# Editing a nanobody against a DUF2849 protein

The target is a DUF2849 domain-containing protein from Rhodospirillales.

Target sequence: MKPQILTANRLRDGIVVFFTRDGGWSERIDDSWVSDDEASRAELVAAGERAVAAGTVVGPYLIDAAVSGGHIRADRLRERIRAAGPTAGSEQTLKYV

Starting nanobody, numbered sequentially rather than by an antibody scheme: EVQLVESGGGLVQPGGSLTLSCAASGFTGSIWMSAWYRQAPGKKRELVAYIKDDGSTKYMDSVKGRFTISRDNAKNSVYLQMNSLRAEDTAVYYCAKIVRVWDGGTPYEDMYWGQGTLVTVSS

Predicted starting complex, target first:
């Protein structure tokens, strides 16, 4: 089963965040709760819905990821770029090779 | 190539009014939330107001009763009417939109940002 993690934008400042096992949200992708079974995937989906209802985040969705050497890497390039950006709305990282 | 373009910023005296506008283009999908954020010098960016596709809105406490967010879905535009402006409203104002995007792979949702428009409230 392919590993997945939950990402969203934090409502108060628009920053890219990742859901952690302790029930919080981190700006660091490496802090993500990695789901590799259906039960934990359902828990991630429910956590996103609760965070939207609480006004904590907007637009939660699951992305495919791989874990290697204590690091988490999103499978799609767009998600890796999104995770590595300093902030949403910054021009420094959106325009470069 | 989603592009958001803000306009309407400028210099205004305390007690004055401004209307900010934000037009979106270049997307294949739907905008289900539009928002204004602001960042004052030396401060973190903060949410000012949003409007969802169902018409529901939210405002930060310091702007309630003074600011009104609205939209024109035919133009993919969102507006911020700012009345009774105060010096503490001085900031760069950013438009943001949550767009569901399909680029040939799995659909995703992300927040897209404009370049910002400066509002200066000074006597």
């Amino acid at each position: 089963m392919k590993p997945q993690i939950l990402t969203a934008n934090r409502l108060r400042d628009g920053i890219v965040v990742f859901f952690t096992r302790d029930g919080g949200w981190s700006e660091r992708i490496d802090d993500s709760w990695v789901s590799d079974d259906e039960a934990s995937r359902a828990e991630l989906v429910a956590a996103g819905e609760r965070a939207v209802a609480a006004g904590t985040v907007v637009g939660p969705y699951l992305i495919d990821a791989a874990v290697s050497g204590g690091h988490i890497r999103a499978d799609r390039l767009r998600e890796r770029i999104r995770a590595a950006g300093p902030t949403a709305g910054s021009e420094q990282t959106l325009k470069y090779v | 190539e989603v592009q958001l373009v803000e306009s309407g910023g400028g210099l205004v005296q305390p007690g004055g009014s401004l209307t900010l506008s934000c037009a979106a283009s270049g997307f294949t999908g739907s905008i289900w939330m539009s928002a204004w954020y602001r960042q004052a010098p030396g401060k973190k960016r903060e949410l000012v107001a949003y409007i969802k596709d169902d018409g529901s809105t939210k405002y930060m406490d310091s702007v309630k009763g003074r600011f009104t967010i609205s939209r024109d879905n035919a133009k993919n535009s969102v507006y911020l009417q700012m009345n009774s402006l105060r010096a503490e409203d001085t900031a760069v104002y950013y438009c943001a939109k949550i767009v569901r995007v399909w680029d040939g792979g799995t659909p995703y949702e992300d927040m897209y940002w404009g370049q910002g428009t400066l509002v200066t409230v000074s006597s």

Every structure and change in binding described here is a prediction, not a measurement.

## Leu103 and Asp106

The first variant puts leucine in place of Asp103 and aspartate in place of Thr106, both in the binder's CDR3 loop. Asp103 forms a salt bridge with target Arg76, which Thr106 only grazes.

It scores level with the starting design, which remains the baseline. The bridge disappears, as does binder Tyr108's contact with target Arg78, suggesting that neither is essential here.

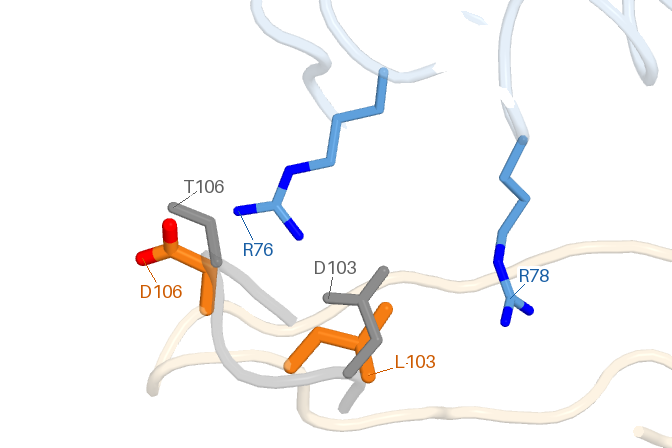
Leu103 and Asp106 near target Arg76 and Arg78, with old side chains gray, new ones orange and target residues blue. The close-ups each come from a single predicted structure, whose polar contacts are dashed; the description keeps to bonds found in a majority of the models.

## Gln103, Tyr105, Lys108 and Asp112

CDR3 takes glutamine in place of Asp103, tyrosine in place of Gly105, lysine in place of Tyr108 and aspartate in place of Tyr112. Asp103 pairs with target Arg76 and Gly105 skims it. Tyr108 rests against target Tyr61 and Arg78, and Tyr112 brushes that arginine.

This is a poorer predicted binder. The model cannot place it reliably, so contacts offer no explanation.

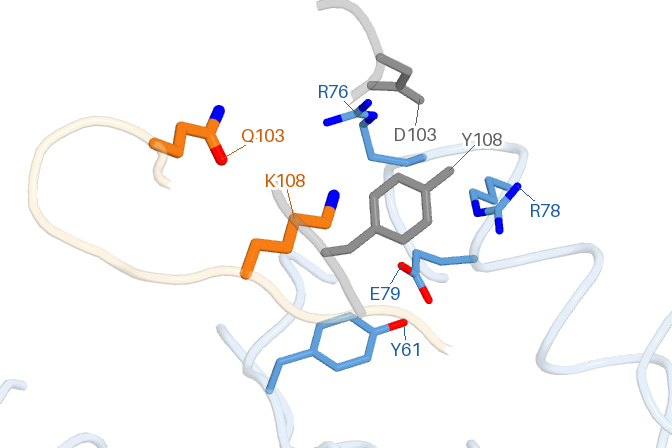
Lys108 and Gln103 with target Tyr61, Arg76, Arg78 and Glu79.

## Leu101 and Tyr106

Leucine goes in place of Val101, which has no lasting target contact, and tyrosine in place of Thr106, beside target Arg76.

Predicted binding is about the same, and the baseline stays. Tyr106 lies against target Arg76 and hydrogen-bonds to Glu79, while binder Glu109 engages target Tyr61. Extra contacts evidently do not guarantee a gain.

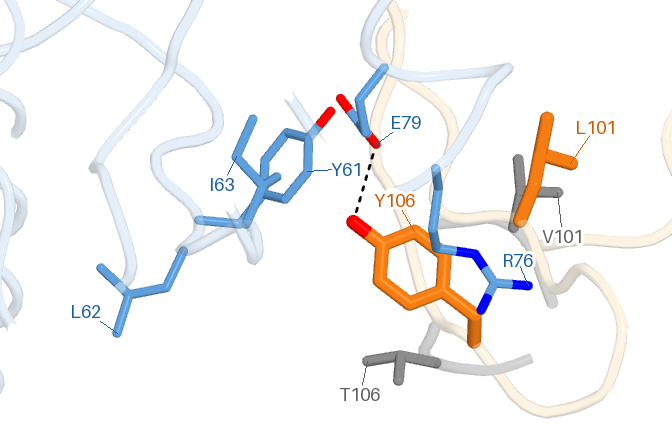
Tyr106 and Leu101 with target Tyr61, Arg76 and Glu79.

## Thr109

This variant has threonine in place of Glu109, a CDR3 residue that grazes target Gly59 and Tyr61.

It scores above the baseline and replaces it. Thr109 nestles against both residues and hydrogen-bonds to the Gly59 backbone, although binder Tyr108 loses its hydrogen bond to target Arg78. A short hydroxyl-bearing side chain probably fits this backbone better than a long, charged one.

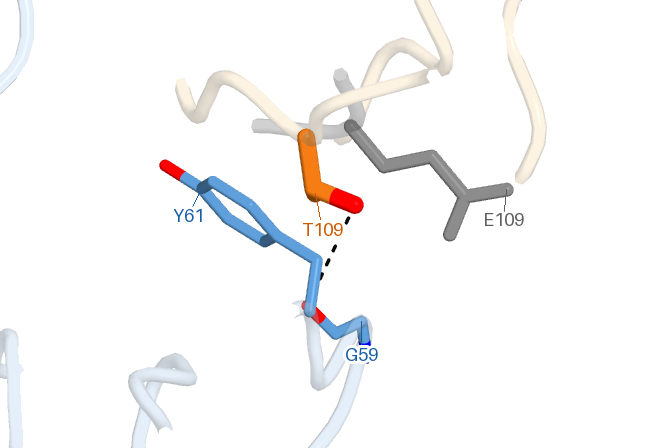
Thr109 with target Gly59 and Tyr61.

## Arg102 and Glu109

Arginine goes in place of Trp102, which has no target partner, and glutamate in place of Thr109, which bonds to target Gly59.

The variant is less likely to bind, by the model. Arg102 finds no partner either. Glu109 bonds through its backbone to target Tyr61 but lacks the Gly59 bond, a plausible cause of the decline.

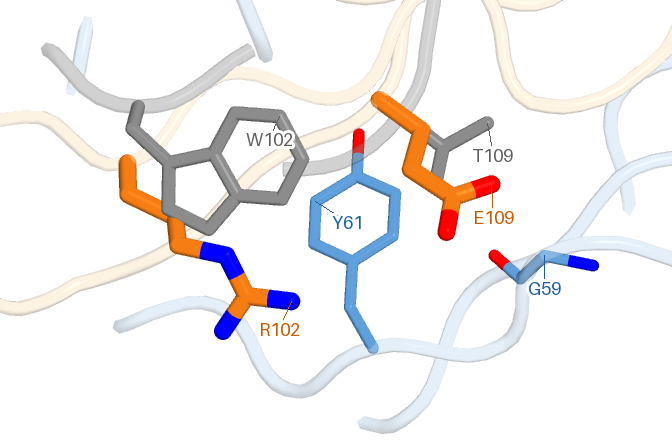
Glu109 and Arg102 with target Gly59 and Tyr61.

## Glu107

Here CDR3 has glutamate in place of Pro107, which lightly touches target Tyr61.

The variant scores about even and is not kept. Glu107 makes no persistent contact, so the position seems peripheral.

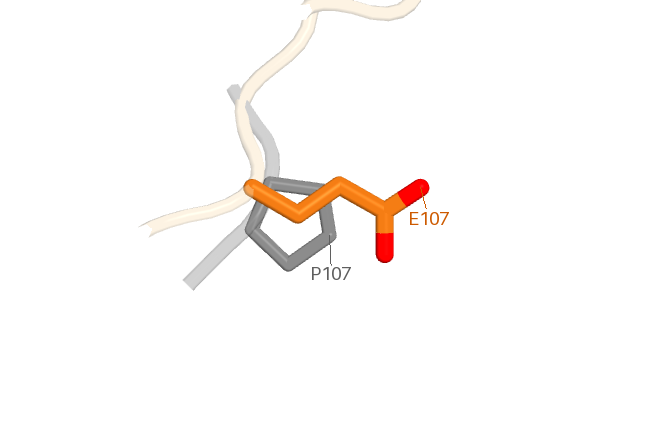
Glu107, with no target residue near enough to draw.

## Ile101, Val106, Lys109 and Ala111

The edits are isoleucine in place of Val101, valine in place of Thr106, lysine in place of Thr109 and alanine in place of Met111. Only the latter two hold steady contacts: Thr109 with target Gly59 and Tyr61, Met111 with target Asn9 and Gly14.

A far weaker binder is expected. Lys109 bonds to the target backbone at Pro60 instead of Gly59, and Ala111 scarcely reaches Asn9. Losing threonine's fit and methionine's bulk could both matter.

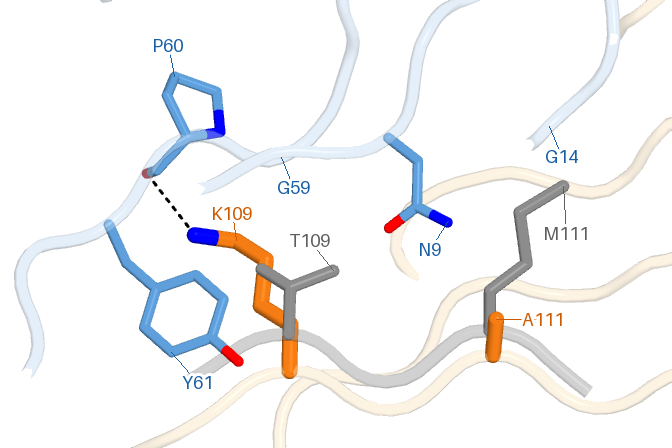
Lys109 and Ala111 with target Asn9, Gly14, Gly59, Pro60 and Tyr61.

## Asp29 and Tyr106

Aspartate goes in place of Gly29 in CDR1, and tyrosine in place of Thr106. Neither old residue consistently touches the target.

This better predicted binder becomes the baseline. In a shifted pose, Tyr106 leans on target Arg76 and Glu79 and hydrogen-bonds to the latter, while binder Asp103 loses its salt bridge. Asp29 has no steady contact. Tyrosine's reach plausibly helps, but its earlier appearance brought no gain, so Asp29 or the Thr109 background may contribute.

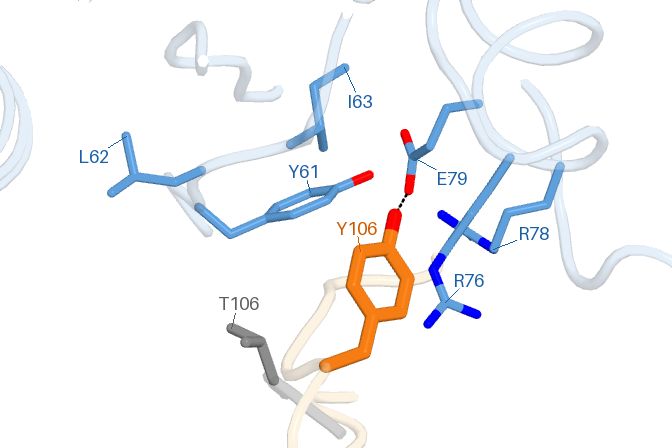
Tyr106 with target Tyr61, Arg76, Arg78 and Glu79.

## Ile101, Ser102, Val106 and Ile111

Two non-contacting positions change, with isoleucine in place of Val101 and serine in place of Trp102. Valine also goes in place of Tyr106, at target Arg76 and Glu79, and isoleucine in place of Met111, at target Asn9 and Gly14.

The result scores below the baseline. Val106 cannot supply the hydrogen bond to Glu79, and Ile111 only skims methionine's partners. Either loss might be responsible.

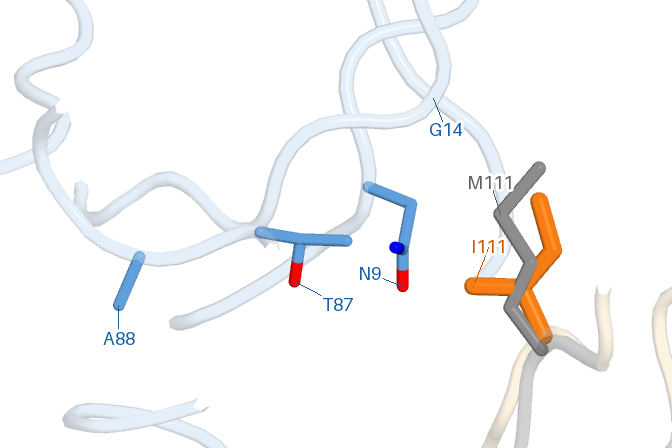
Ile111 with target Asn9, Gly14, Thr87 and Ala88.

## Asp30, Ser102, Val106 and Ile111

Serine in place of Trp102, valine in place of Tyr106 and isoleucine in place of Met111 recur, now with aspartate in place of Ser30, a non-contacting CDR1 residue.

Again it is a poorer predicted binder. The pose moves, Ile111 meets target Asn9 and binder Asp103 regains its bridge. These apparently cannot offset losses such as the tyrosine's contacts.

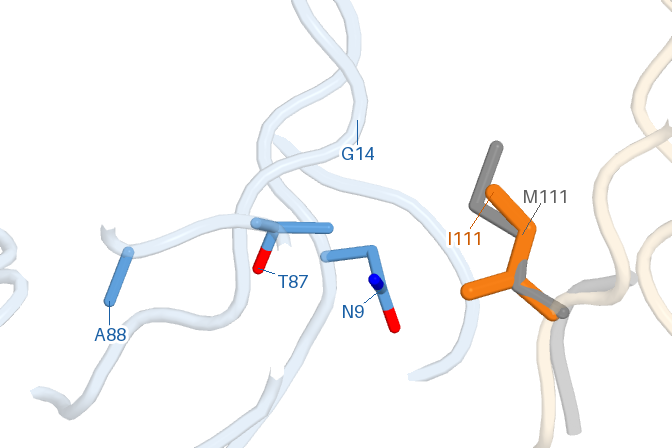
Ile111 alongside target Asn9, Gly14, Thr87 and Ala88.

## Glu107 beside Tyr106

Glutamate in place of Pro107, which still grazes target Tyr61, is tried on the current baseline.

Expected binding hardly changes, and proline stays. Glu107 makes the same faint contact. A shifted pose lets binder Arg100 bond to the backbone of target Pro60, without evident benefit.

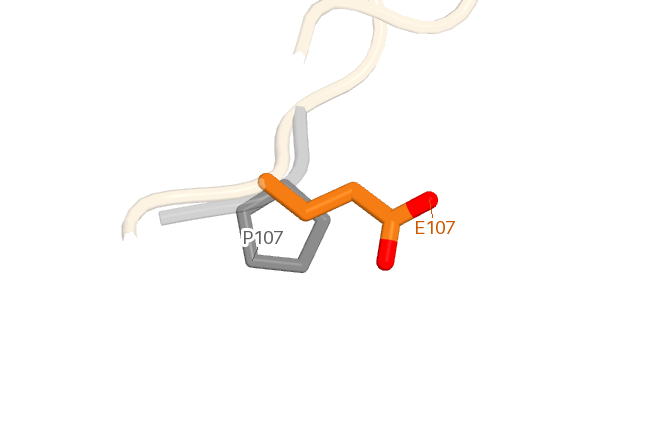
Glutamate in place of Pro107, with no target residue close enough to show.

## Asn108 and Asn109

Asparagine goes in place of both Tyr108, which lies against target Tyr61 and Arg78, and Thr109, which bonds to target Gly59.

The variant scores far below the baseline. Asn109 preserves the Gly59 bond and the altered pose adds contacts elsewhere, but Asn108 no longer reaches Arg78. Hydrogen bonds alone seem insufficient, and side-chain shape probably counts too.

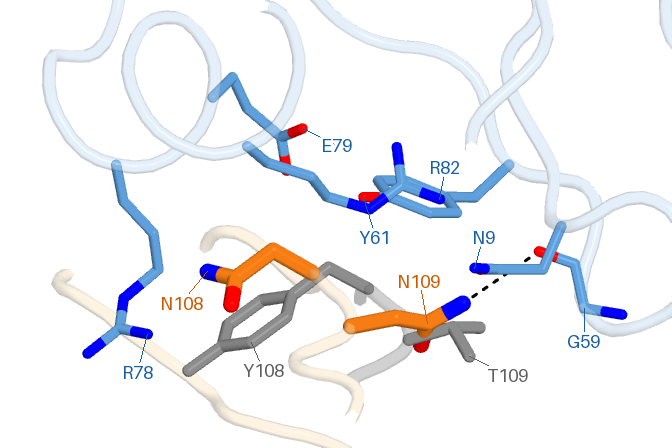
Asn108 and Asn109 with target Gly59, Tyr61 and Arg78.

## Lys50 and Ile109

This variant has lysine in place of Tyr50, the CDR2 residue against target Leu11, and isoleucine in place of Thr109, at target Gly59.

By the model, it is much less likely to bind. Ile109 keeps threonine's neighbors and gains a backbone bond to target Arg78, but has no hydroxyl for Gly59. Lys50 still touches Leu11, bringing a charge to a greasy side chain. Both edits may hurt.

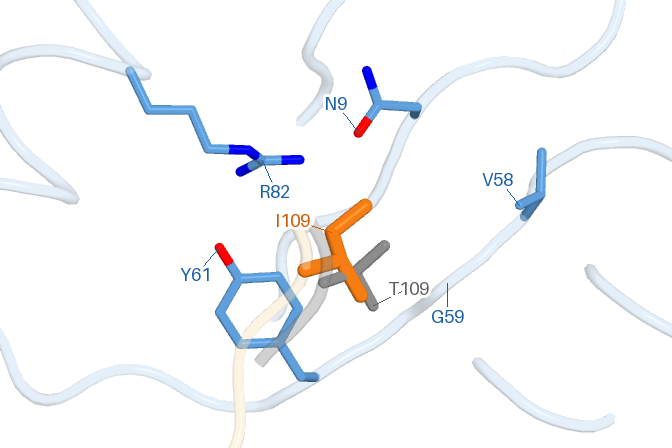
Ile109 with target Val58, Gly59 and Tyr61.

## Leu33 and Phe108

Leucine goes in place of Met33, which covers target Val58 from CDR1, and phenylalanine in place of Tyr108, at target Tyr61 and Arg78.

This is expected to be a weaker binder. The pose shifts and Phe108 retains both partners, while Leu33 hardly reaches Val58. Methionine's length may matter, though the missing tyrosine hydroxyl could too.

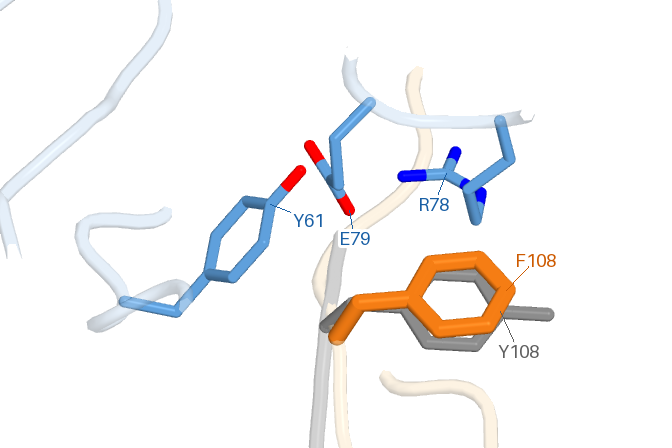
Phe108 with target Tyr61, Arg78 and Glu79.

## Tyr32, Lys100, Leu111 and Asn112

Tyrosine in place of Trp32, lysine in place of Arg100 and asparagine in place of Tyr112 alter residues currently without stable contacts. Leucine goes in place of Met111, at target Asn9 and Gly14.

The variant scores above the baseline, and all four edits carry forward. CDR1's Tyr32 settles against target Val58, Leu111 keeps the Asn9 contact, and the other two remain unengaged. Better coverage of hydrophobic Val58 is a plausible reason, but no edit is tested alone.

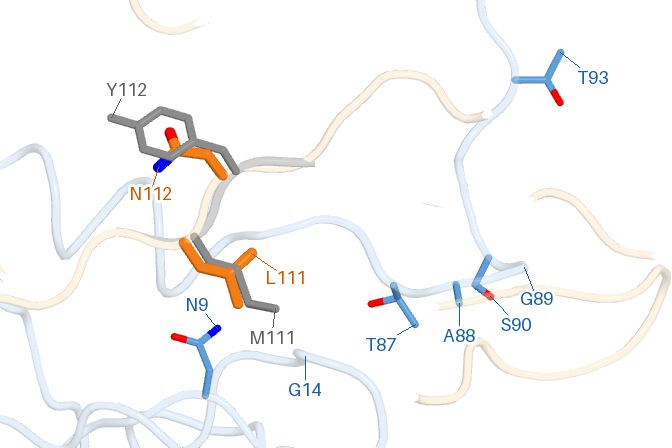
Leu111 and Asn112 with target Asn9, Gly14, Thr87 and Ala88.

## Leu109 and Met111

Leucine goes in place of Thr109, at target Gly59 and Tyr61, and methionine in place of Leu111, at target Asn9.

It is a far poorer predicted binder. Met111 still meets Asn9, but Leu109 loses the Gly59 bond and the Tyr61 contact. As the pose changes, binder Tyr106 also lets go, suggesting that threonine helps position the loop.

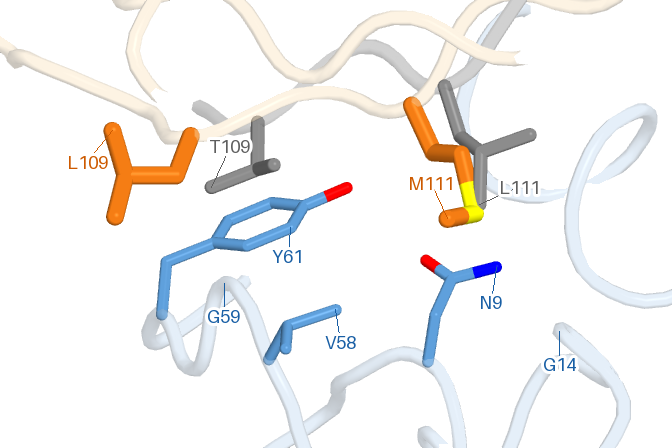
Leu109 and Met111 with target Asn9, Gly14, Gly59 and Tyr61.

## Glu106 and Gln108

The edits are glutamate in place of Tyr106, at target Arg76 and Glu79, and glutamine in place of Tyr108, at target Tyr61 and Arg78.

The model finds binding less likely. Gln108 keeps its neighbors in a shifted pose, but Glu106 holds no contact, perhaps because the like-charged Glu79 repels it.

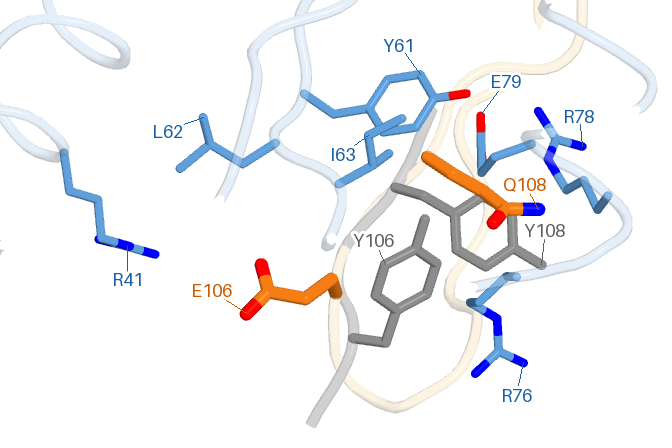
Gln108 and Glu106 with target Tyr61, Arg76, Arg78 and Glu79.

## Leu50 and Leu108

Leucine goes in place of both Tyr50, against target Leu11, and Tyr108, against target Tyr61 and Arg78.

The pair scores below the baseline. Both leucines keep those partners and binder Asp103 regains its bridge, so the contacts do not explain the drop.

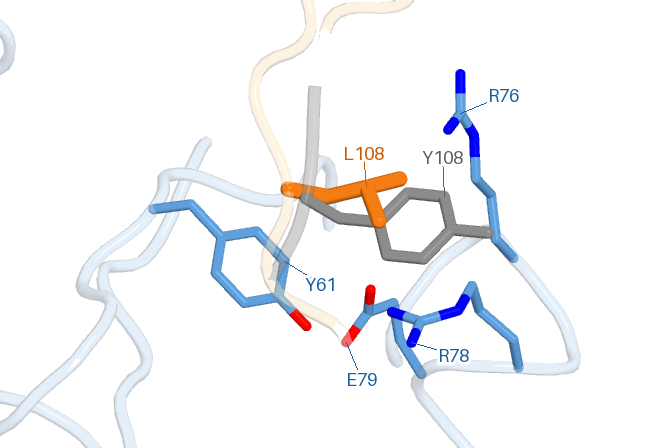
Leu108 with target Tyr61, Arg76, Arg78 and Glu79.

## Ser33 and Trp108

Serine goes in place of Met33, on target Val58, and tryptophan in place of Tyr108, on target Tyr61 and Arg78.

This variant is expected to be a much weaker binder. Trp108 keeps its partners, but the pose shifts. Binder Ser33 and Tyr32 both miss Val58, although Tyr50 moves onto it, and binder Asp110 loses its salt bridge to target Arg78. Too little bulk at 33, too much at 108, or both could be the cause.

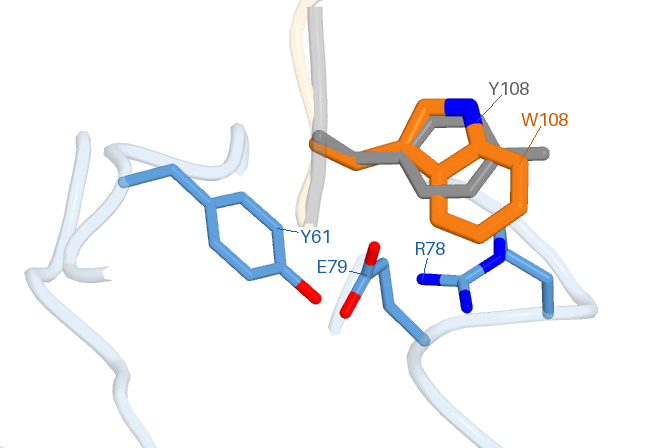
Trp108 with target Tyr61, Arg78 and Glu79.

## The resulting design

The best design carries Asp29, Tyr32, Lys100, Tyr106, Thr109, Leu111 and Asn112, and is a far better predicted binder than the start.

Its sequence: EVQLVESGGGLVQPGGSLTLSCAASGFTDSIYMSAWYRQAPGKKRELVAYIKDDGSTKYMDSVKGRFTISRDNAKNSVYLQMNSLRAEDTAVYYCAKIVKVWDGGYPYTDLNWGQGTLVTVSS

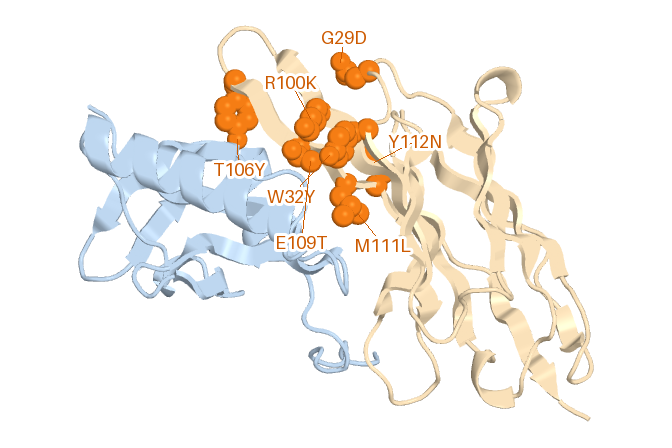
The whole complex, with the target pale blue, the binder pale orange and changed side chains as orange spheres.

## What this target wants from a binder

The predictions most clearly favor threonine at binder position 109, fitted against target Gly59 and Tyr61 and bonded to the Gly59 backbone. It is the only gain traced to a single edit, and every variant replacing it scores lower.

On evidence from combined edits, they also favor tyrosine at 106 for target Arg76 and Glu79, and tyrosine at 108 for target Tyr61 and Arg78. Binder Tyr32, Met33 and Ile98 give target Val58 a hydrophobic cover, and leucine or methionine at 111 reaches target Asn9. Binder Tyr50 covers target Leu11, while Asp110 pairs with target Arg78.

The binder's framework residues Tyr37, Arg45, Leu47 and Trp113 hold the target from Leu11 to Gly14, partly through its backbone. Like Ile98 and Asp110, they are never edited, so their preferences are untested.

The predictions disfavor variants that shrink positions 33 or 111 to serine or alanine, or replace the tyrosines at 50, 106 or 108. They also give no reason to trade these close fits for a salt bridge between binder Asp103 and target Arg76, which the best design does without.